The target is a NifU family protein from the TACK group.

Target sequence: MHSFKEAVLKAIGEYNHYRSPEATVKLIEIGKDKLVMDFEGSFCKTCGAYDYLEDFIYELQRFIEVEMEILRFENYAPEKIRVEYVVKHKTNQR

Starting antibody Fv, numbered sequentially along each chain: VH: QVQLVQSGAEVKKPGASVKVSCKASGYDFILFNMHWVRQAPGQGLEWMGYIFPGDNLIKYNEKFKGKATMTSDTSASTAYMELSSLRSDDTAVYYCARDDNDGGSSLDYWGQGTTVTVSS VL: DIVMTQSPSTLSASVGDRVTITCKASQSYSDDVAWYQQKPGKAPKLLISDTTNLESGVPSRFSGSGSGTEFTLTISSLQPDDFATYFCQQEYDNIWTFGQGTKLEIK

Predicted structure:
Amino acid sequence: MHSFKEAVLKAIGEYNHYRSPEATVKLIEIGKDKLVMDFEGSFCKTCGAYDYLEDFIYELQRFIEVEMEILRFENYAPEKIRVEYVVKHKTNQR
Amino acid sequence: QVQLVQSGAEVKKPGASVKVSCKASGYDFILFNMHWVRQAPGQGLEWMGYIFPGDNLIKYNEKFKGKATMTSDTSASTAYMELSSLRSDDTAVYYCARDDNDGGSSLDYWGQGTTVTVSS
Amino acid sequence: DIVMTQSPSTLSASVGDRVTITCKASQSYSDDVAWYQQKPGKAPKLLISDTTNLESGVPSRFSGSGSGTEFTLTISSLQPDDFATYFCQQEYDNIWTFGQGTKLEIK
């Protein structure tokens, strides 16, 4: 069982290992109940782009018991999407 | 045995810069946010921002963007804060403090503070 | 903007008194309020997290309560070691805000 921050770092590693360069994720902001991530890649031009954003949640759930949702996202530049996730529930690891 | 040890007091002239260090021990440095908090003489506590050393991720209080620069050296378990273009109203005690990560929204361990005095 | 307003700013009390310090948020942001004690020349010390959780090593005479916009720190029977300045703190949307402080002085 991993701490939230440790699980996030591991999930980023796994996400990018299997999906880059089609989709690459980078941490922009981390807090208790908030994650902001930037996604970059050709996936932005596909019908399934939202699934790539949700895939990060599933990667995180491999390392920690967490309920998390996409709060908002913005295609702020060509092939670049900024996503804000909100944490609804997580296992308290101290 | 969590411990945060800060660099010593500094006296600077207006226009100079200063870099304060905060060496952490007793925990996994890369997994906790390190916050910086200032306290001007006779005043309250003011949050400046934090660094997450695990990804070198920084969040500034908007008030201190352009004034403060936060960095870390993970190999030395040390966080740094540099203040630029010092003015007399930057005179304060500057604290580093660790947030309690997955447990809540609080700062559980604090450094002893670094006094920065800016005088003409 | 998040604003945390403490009252009173200064409180005079005697050993043995029950005292209450109030922290009021400008809106109902979060019920995860922390309380800190600071003595002159020293760093703040975390007393209470998550509004009610007493930190390890903190005497049981300290307690916290509240929800919504109003939060309190109570000291049930003041001891000489309790004369200090007290700060509340809230985090919302990853922004950290302190109250202005309450100085607890000997009467």

All structures and binding effects described here are computed predictions rather than measurements.

## Design 1

The variant with heavy-chain L57F and D100E looks, in prediction, like a far worse binder than the starting antibody. L57, in CDR-H2, originally rests against target L27, I28, E29 and I30, while D100, in CDR-H3, has no stable contact. The variant cannot be placed reliably on the target, and neither substitution can be singled out.

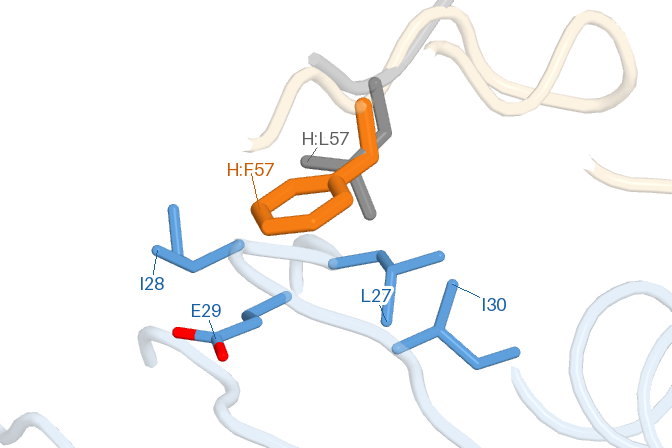
Heavy-chain L57F overlaid on the earlier pose, with the old side chain gray, the new one orange, and target L27, I28, E29 and I30 blue. Here and below, any dashes link polar atoms that lie close in one sampled model; a bond that most other predictions lack is treated as absent in the text.

## Design 2

The predicted effect of heavy-chain D55Y on binding is strongly favorable. In CDR-H2, the aspartate touches only target L27. Tyrosine also reaches target L9, I12 and K26 and hydrogen-bonds to the L27 backbone. A large ring with a polar tip appears well suited to this mostly hydrophobic patch. This design becomes the current lead.

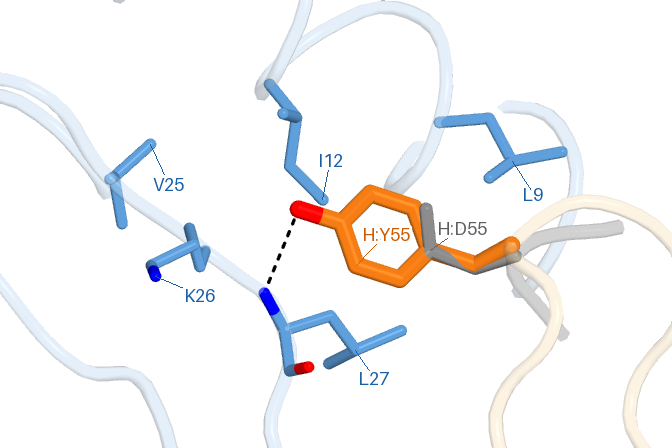
Heavy-chain D55Y beside target L9, I12, K26 and L27.

## Design 3

With heavy-chain L57F alone, computed binding is sharply down against the current lead. Leucine contacts target L27, I28 and E29, whereas phenylalanine loses L27, suggesting that the ring fits this strand poorly. Elsewhere, heavy-chain N101 gains a hydrogen bond to target S3, and light-chain D32 stops packing against target K32.

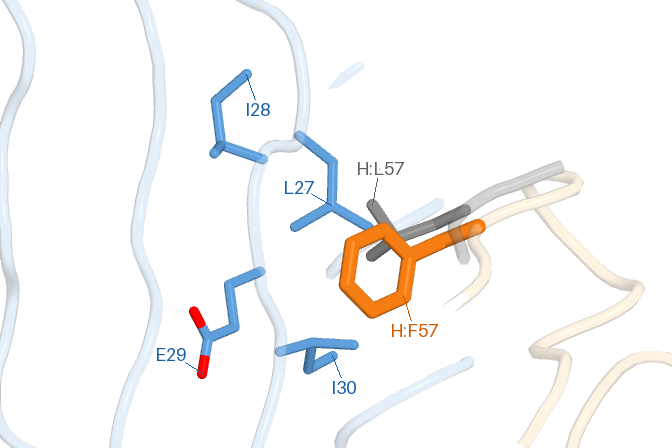
Heavy-chain L57F beside target L27, I28, E29 and I30.

## Design 4

Under heavy-chain L31E, interaction with the target is expected to be strongly disfavored. This CDR-H1 leucine lies against target E6. Glutamate keeps the contact but brings two negative charges together, a likely source of repulsion. Packing is also lost between heavy-chain D102 and target F4, and between light-chain D32 and target K32.

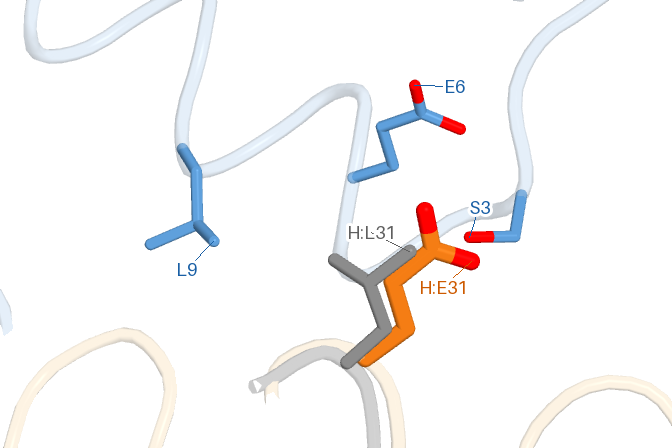
Heavy-chain L31E near target S3, E6 and L9.

## Design 5

Heavy-chain G103T with G104S amounts to a predicted upgrade to binding. These CDR-H3 positions remain peripheral: position 103 still grazes target K32 and now also Q93, while position 104 begins to brush K32. Heavy-chain K59 loses its salt bridge to target E29. The contacts do not explain the gain, although replacing glycines may steady the loop. Both substitutions join the current lead.

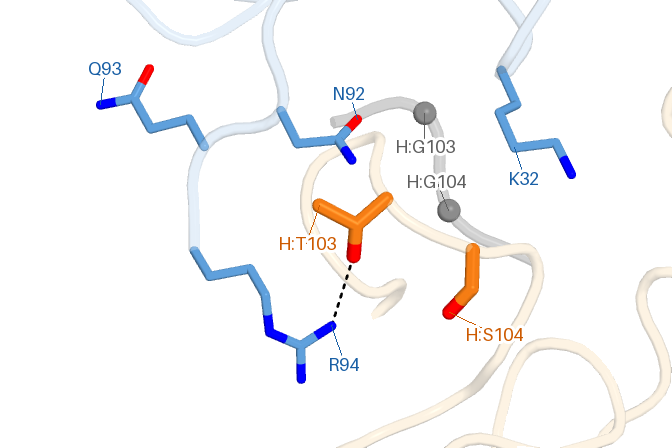
Heavy-chain G103T and G104S near target K32 and Q93, with the old binder overlaid on the new pose.

## Design 6

Introduced together, heavy-chain D102Q and light-chain N94Y severely compromise predicted affinity. In CDR-H3, D102 hydrogen-bonds to the backbone of target F4 and K5, forms a salt bridge with K5 and contacts K90; glutamine only skims this region. In CDR-L3, tyrosine trades hydrogen bonds to target E29 and the I30 backbone for broader packing. Either loss of polar contacts could be responsible.

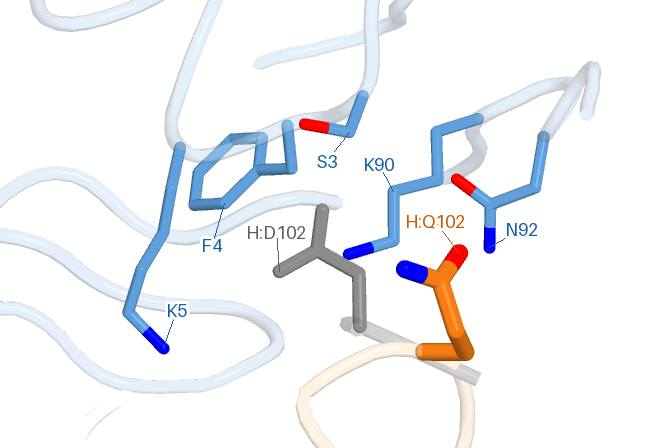
Heavy-chain D102Q near target S3, F4, K5, K90 and N92.

## Design 7

The variant with heavy-chain L57I and S105K is modelled as a much worse binder than the current lead. Beforehand, L57 lies along target L27 to E29, and S105, in CDR-H3, grazes target K32. Altered branching or repulsion between lysines might hurt, but the variant's placement is too uncertain to tell.

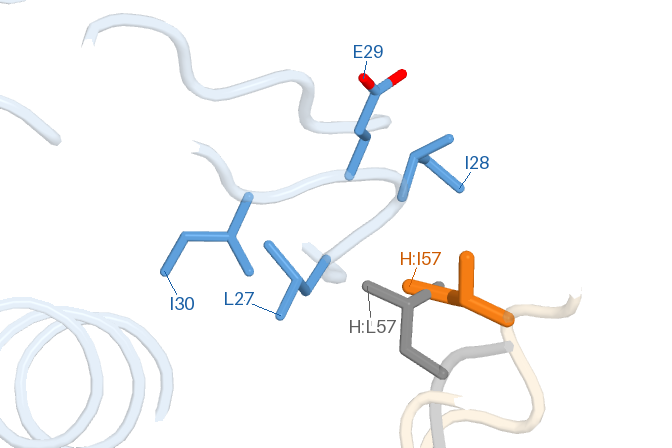
Heavy-chain L57I with target L27, I28, E29 and I30.

## Design 8

The computed effect of heavy-chain I30L on binding is about neutral. Neither side chain makes lasting contact with the target from this CDR-H1 position, which probably explains the tolerance. The substitution is not kept.

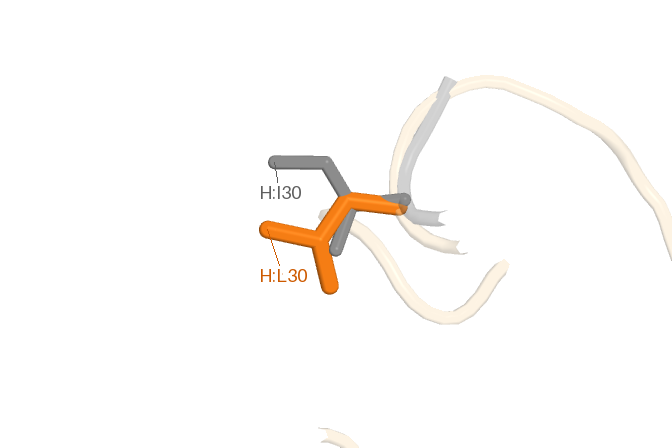
Heavy-chain I30L, with no target residue close enough to draw.

## Design 9

With heavy-chain S105I, predicted binding is essentially flat against the current lead. Isoleucine turns a glancing contact with target K32 into closer packing, but light-chain N94 loses its hydrogen bond to target E29. These changes may offset each other, and serine stays.

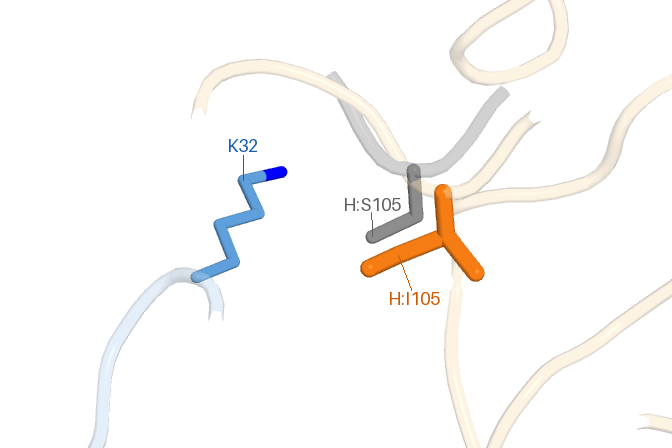
Heavy-chain S105I beside target K32.

## Design 10

Under heavy-chain L31K, interaction with the target is predicted to be heavily disfavored. Lysine keeps the contact with target E6 and adds a salt bridge to it, so the local contacts do not explain the decline. Since glutamate also fares badly, the position appears to prefer a nonpolar side chain, perhaps because either charge is costly to remove from water.

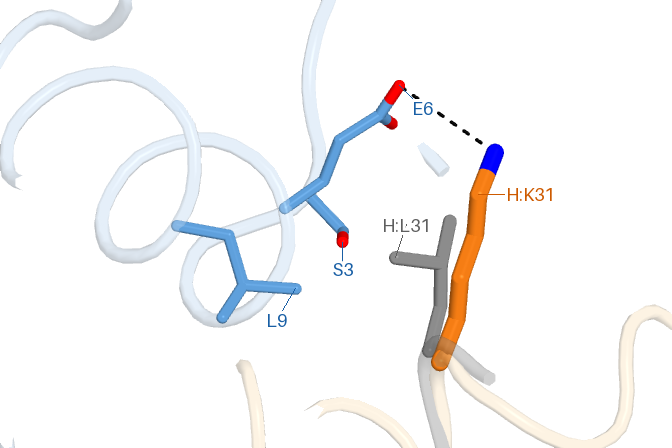
Heavy-chain L31K near target S3, E6 and L9.

## Design 11

Heavy-chain Y55D with N56D represents a downgrade to modelled binding. Restoring aspartate at position 55 removes contacts with target L9, I12 and K26 and the hydrogen bond to the L27 backbone. Its CDR-H2 neighbor at position 56 has no stable contact in either form. Given design 2, losing the tyrosine is the likelier cause.

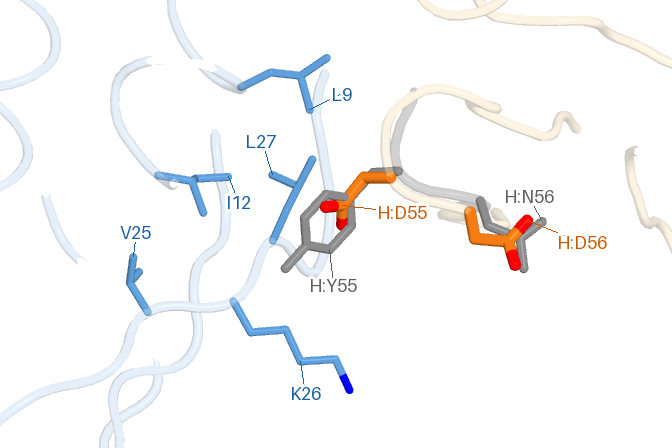
Heavy-chain Y55D and N56D with target L9, I12, K26 and L27.

## Design 12

Introduced into the light chain, D93N roughly conserves predicted affinity. This CDR-L3 aspartate forms a salt bridge with target K34 but sits near the like charge of target E29. Asparagine hydrogen-bonds to K34 instead, plausibly giving up attraction and repulsion in similar measure. The current lead keeps aspartate.

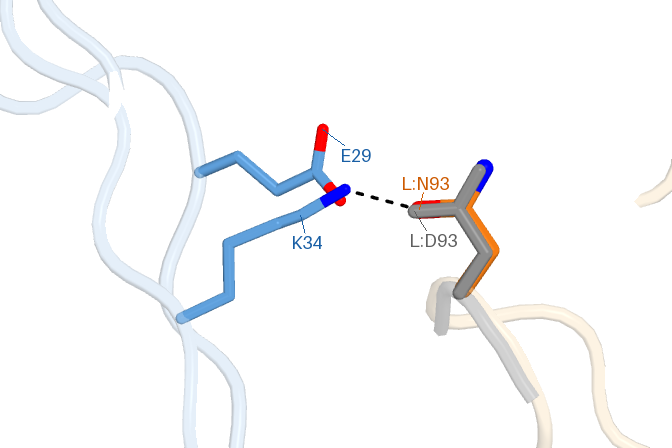
Light-chain D93N beside target E29 and K34.

## Design 13

The variant with heavy-chain F52M and L57P looks like a far worse binder than the current lead in the prediction. F52, in CDR-H2, contacts target K5, L9, L27 and I30; methionine loses I30. Proline gives up target I28 and E29, and heavy-chain Y55 also loses its hold on target L27. The pair may distort the loop, but their effects cannot be separated.

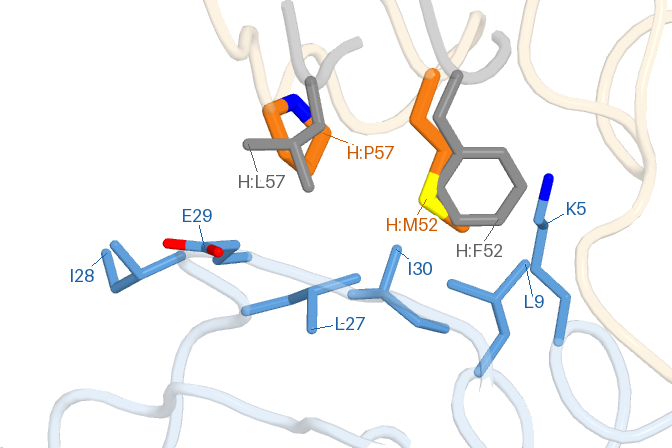
Heavy-chain F52M and L57P with target K5, L9 and L27 to I30.

## Design 14

The predicted effect of heavy-chain Y55F on binding is strongly detrimental. Phenylalanine still meets target L9, I12 and L27, but loses the K26 contact and the hydrogen bond to the L27 backbone. Heavy-chain L57 also slips off target E29. Only a hydroxyl is removed, which suggests that its hydrogen bond helps anchor the loop.

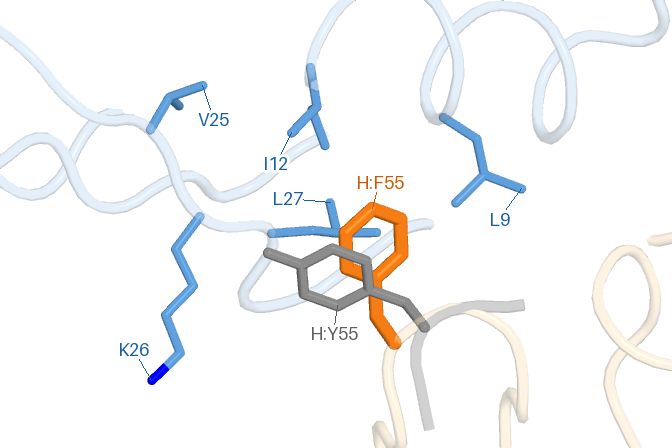
Heavy-chain Y55F beside target L9, I12, K26 and L27.

## Design 15

With heavy-chain L57R, computed binding falls far below that of the current lead. A long, charged side chain replaces the leucine lying against target L27, I28 and E29. No dependable bound arrangement emerges, so the new contacts are unknown, but the result fits a preference for leucine's shape.

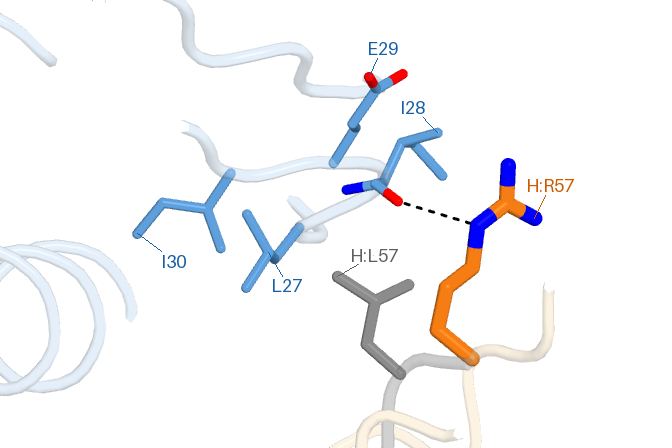
Heavy-chain L57R with target L27, I28, E29 and I30.

## Design 16

Under heavy-chain G54A and T103S, interaction with the target is expected to be disfavored. Position 54, in CDR-H2, only grazes target L9 either way. Position 103 still skims target K32 and exchanges Q93 for N92, while heavy-chain K59 regains its salt bridge to target E29. These contacts leave the decline unexplained.

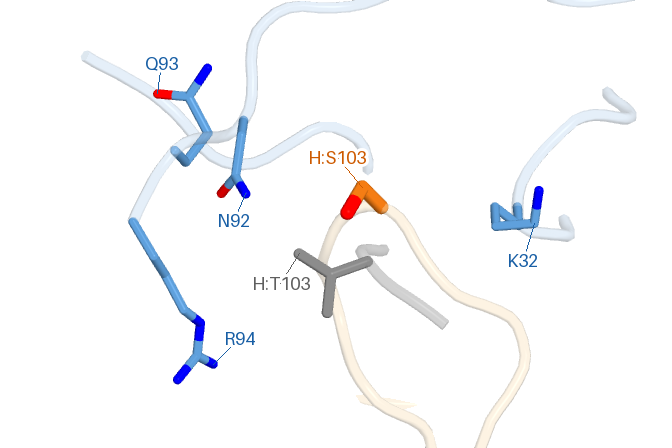
Heavy-chain T103S near target K32, N92, Q93 and R94.

## Design 17

Heavy-chain N33D with G54A is a major downgrade to predicted binding. In CDR-H1, aspartate turns a faint contact with target K5 into a salt bridge, while position 54 still grazes target L9. Target K32 switches its salt bridge from light-chain D32 to heavy-chain D99. Both designs containing G54A decline, but neither isolates it, so the cause remains open.

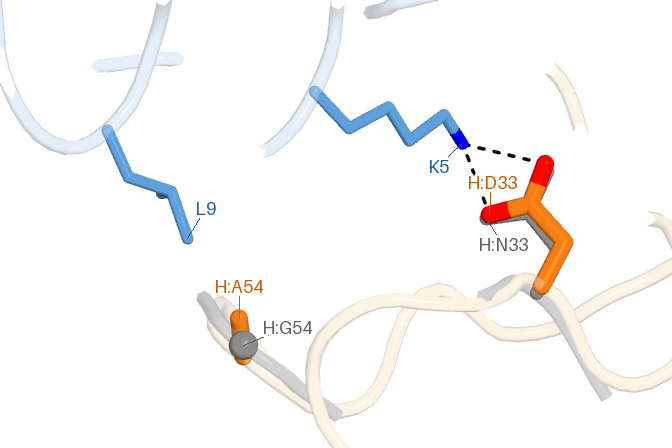
Heavy-chain N33D and G54A near target K5 and L9.

## Design 18

Introduced into the heavy chain, D102T compromises predicted affinity. Threonine keeps none of the aspartate's stable contacts with target F4, K5 and K90, although heavy-chain N101 gains a hydrogen bond to K5. A carboxylate probably suits this site because it can both accept backbone hydrogen bonds at the start of the target helix and pair with lysine.

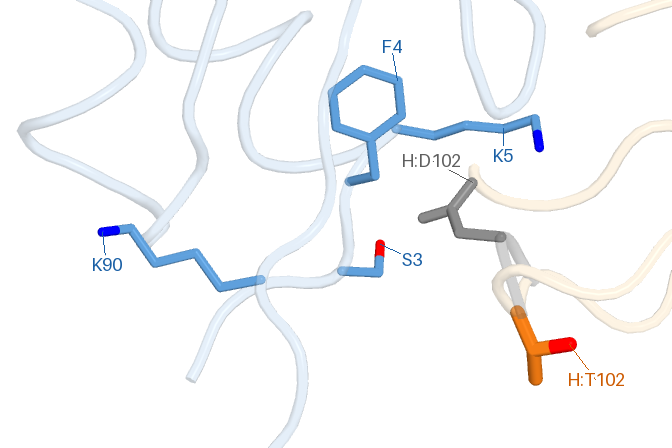
Heavy-chain D102T near target S3, F4, K5 and K90.

## Final design and target preferences

The best design overall is design 5, which carries heavy-chain D55Y, G103T and G104S. It is predicted to bind far better than the starting antibody, and its interface is modelled with confidence.

Final sequence: VH: QVQLVQSGAEVKKPGASVKVSCKASGYDFILFNMHWVRQAPGQGLEWMGYIFPGYNLIKYNEKFKGKATMTSDTSASTAYMELSSLRSDDTAVYYCARDDNDTSSSLDYWGQGTTVTVSS VL: DIVMTQSPSTLSASVGDRVTITCKASQSYSDDVAWYQQKPGKAPKLLISDTTNLESGVPSRFSGSGSGTEFTLTISSLQPDDFATYFCQQEYDNIWTFGQGTKLEIK

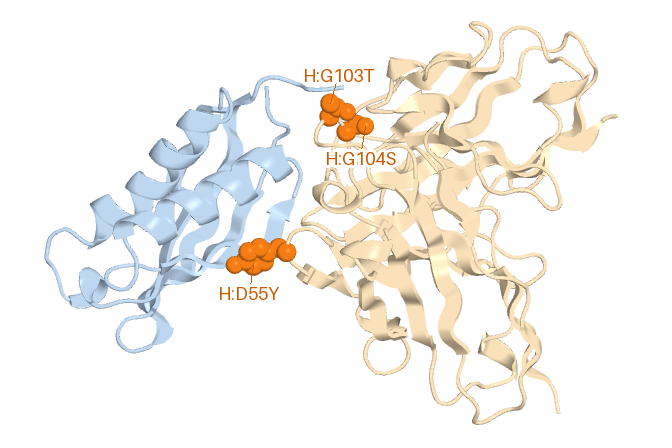
The final complex, with the target pale blue, the binder pale orange and the side chains changed from the start as orange spheres.

The predictions favor a binder that covers the hydrophobic surface formed by target L9, I12, L27, I28 and I30. On the heavy chain, this calls for tyrosine at 55, with its hydroxyl bonded to the target backbone, and leucine at 57. Phenylalanine at 52 completes the patch, although it is never varied alone. At the start of the target helix, the predictions favor a nonpolar leucine at heavy-chain 31 and aspartate at 102. Threonine and serine at heavy-chain 103 and 104 help as a pair despite little direct contact.

On the light chain, D32 pairs with target K32, N94 hydrogen-bonds to target E29 and I30, and position 93 accepts aspartate or asparagine opposite target K34.

The predictions argue against a charge at heavy-chain 31, removing the hydroxyl at 55, and replacing L57 or D102. They also caution against judging a substitution by a new salt bridge alone, since designs that add one to target E6 or K5 still lose predicted affinity.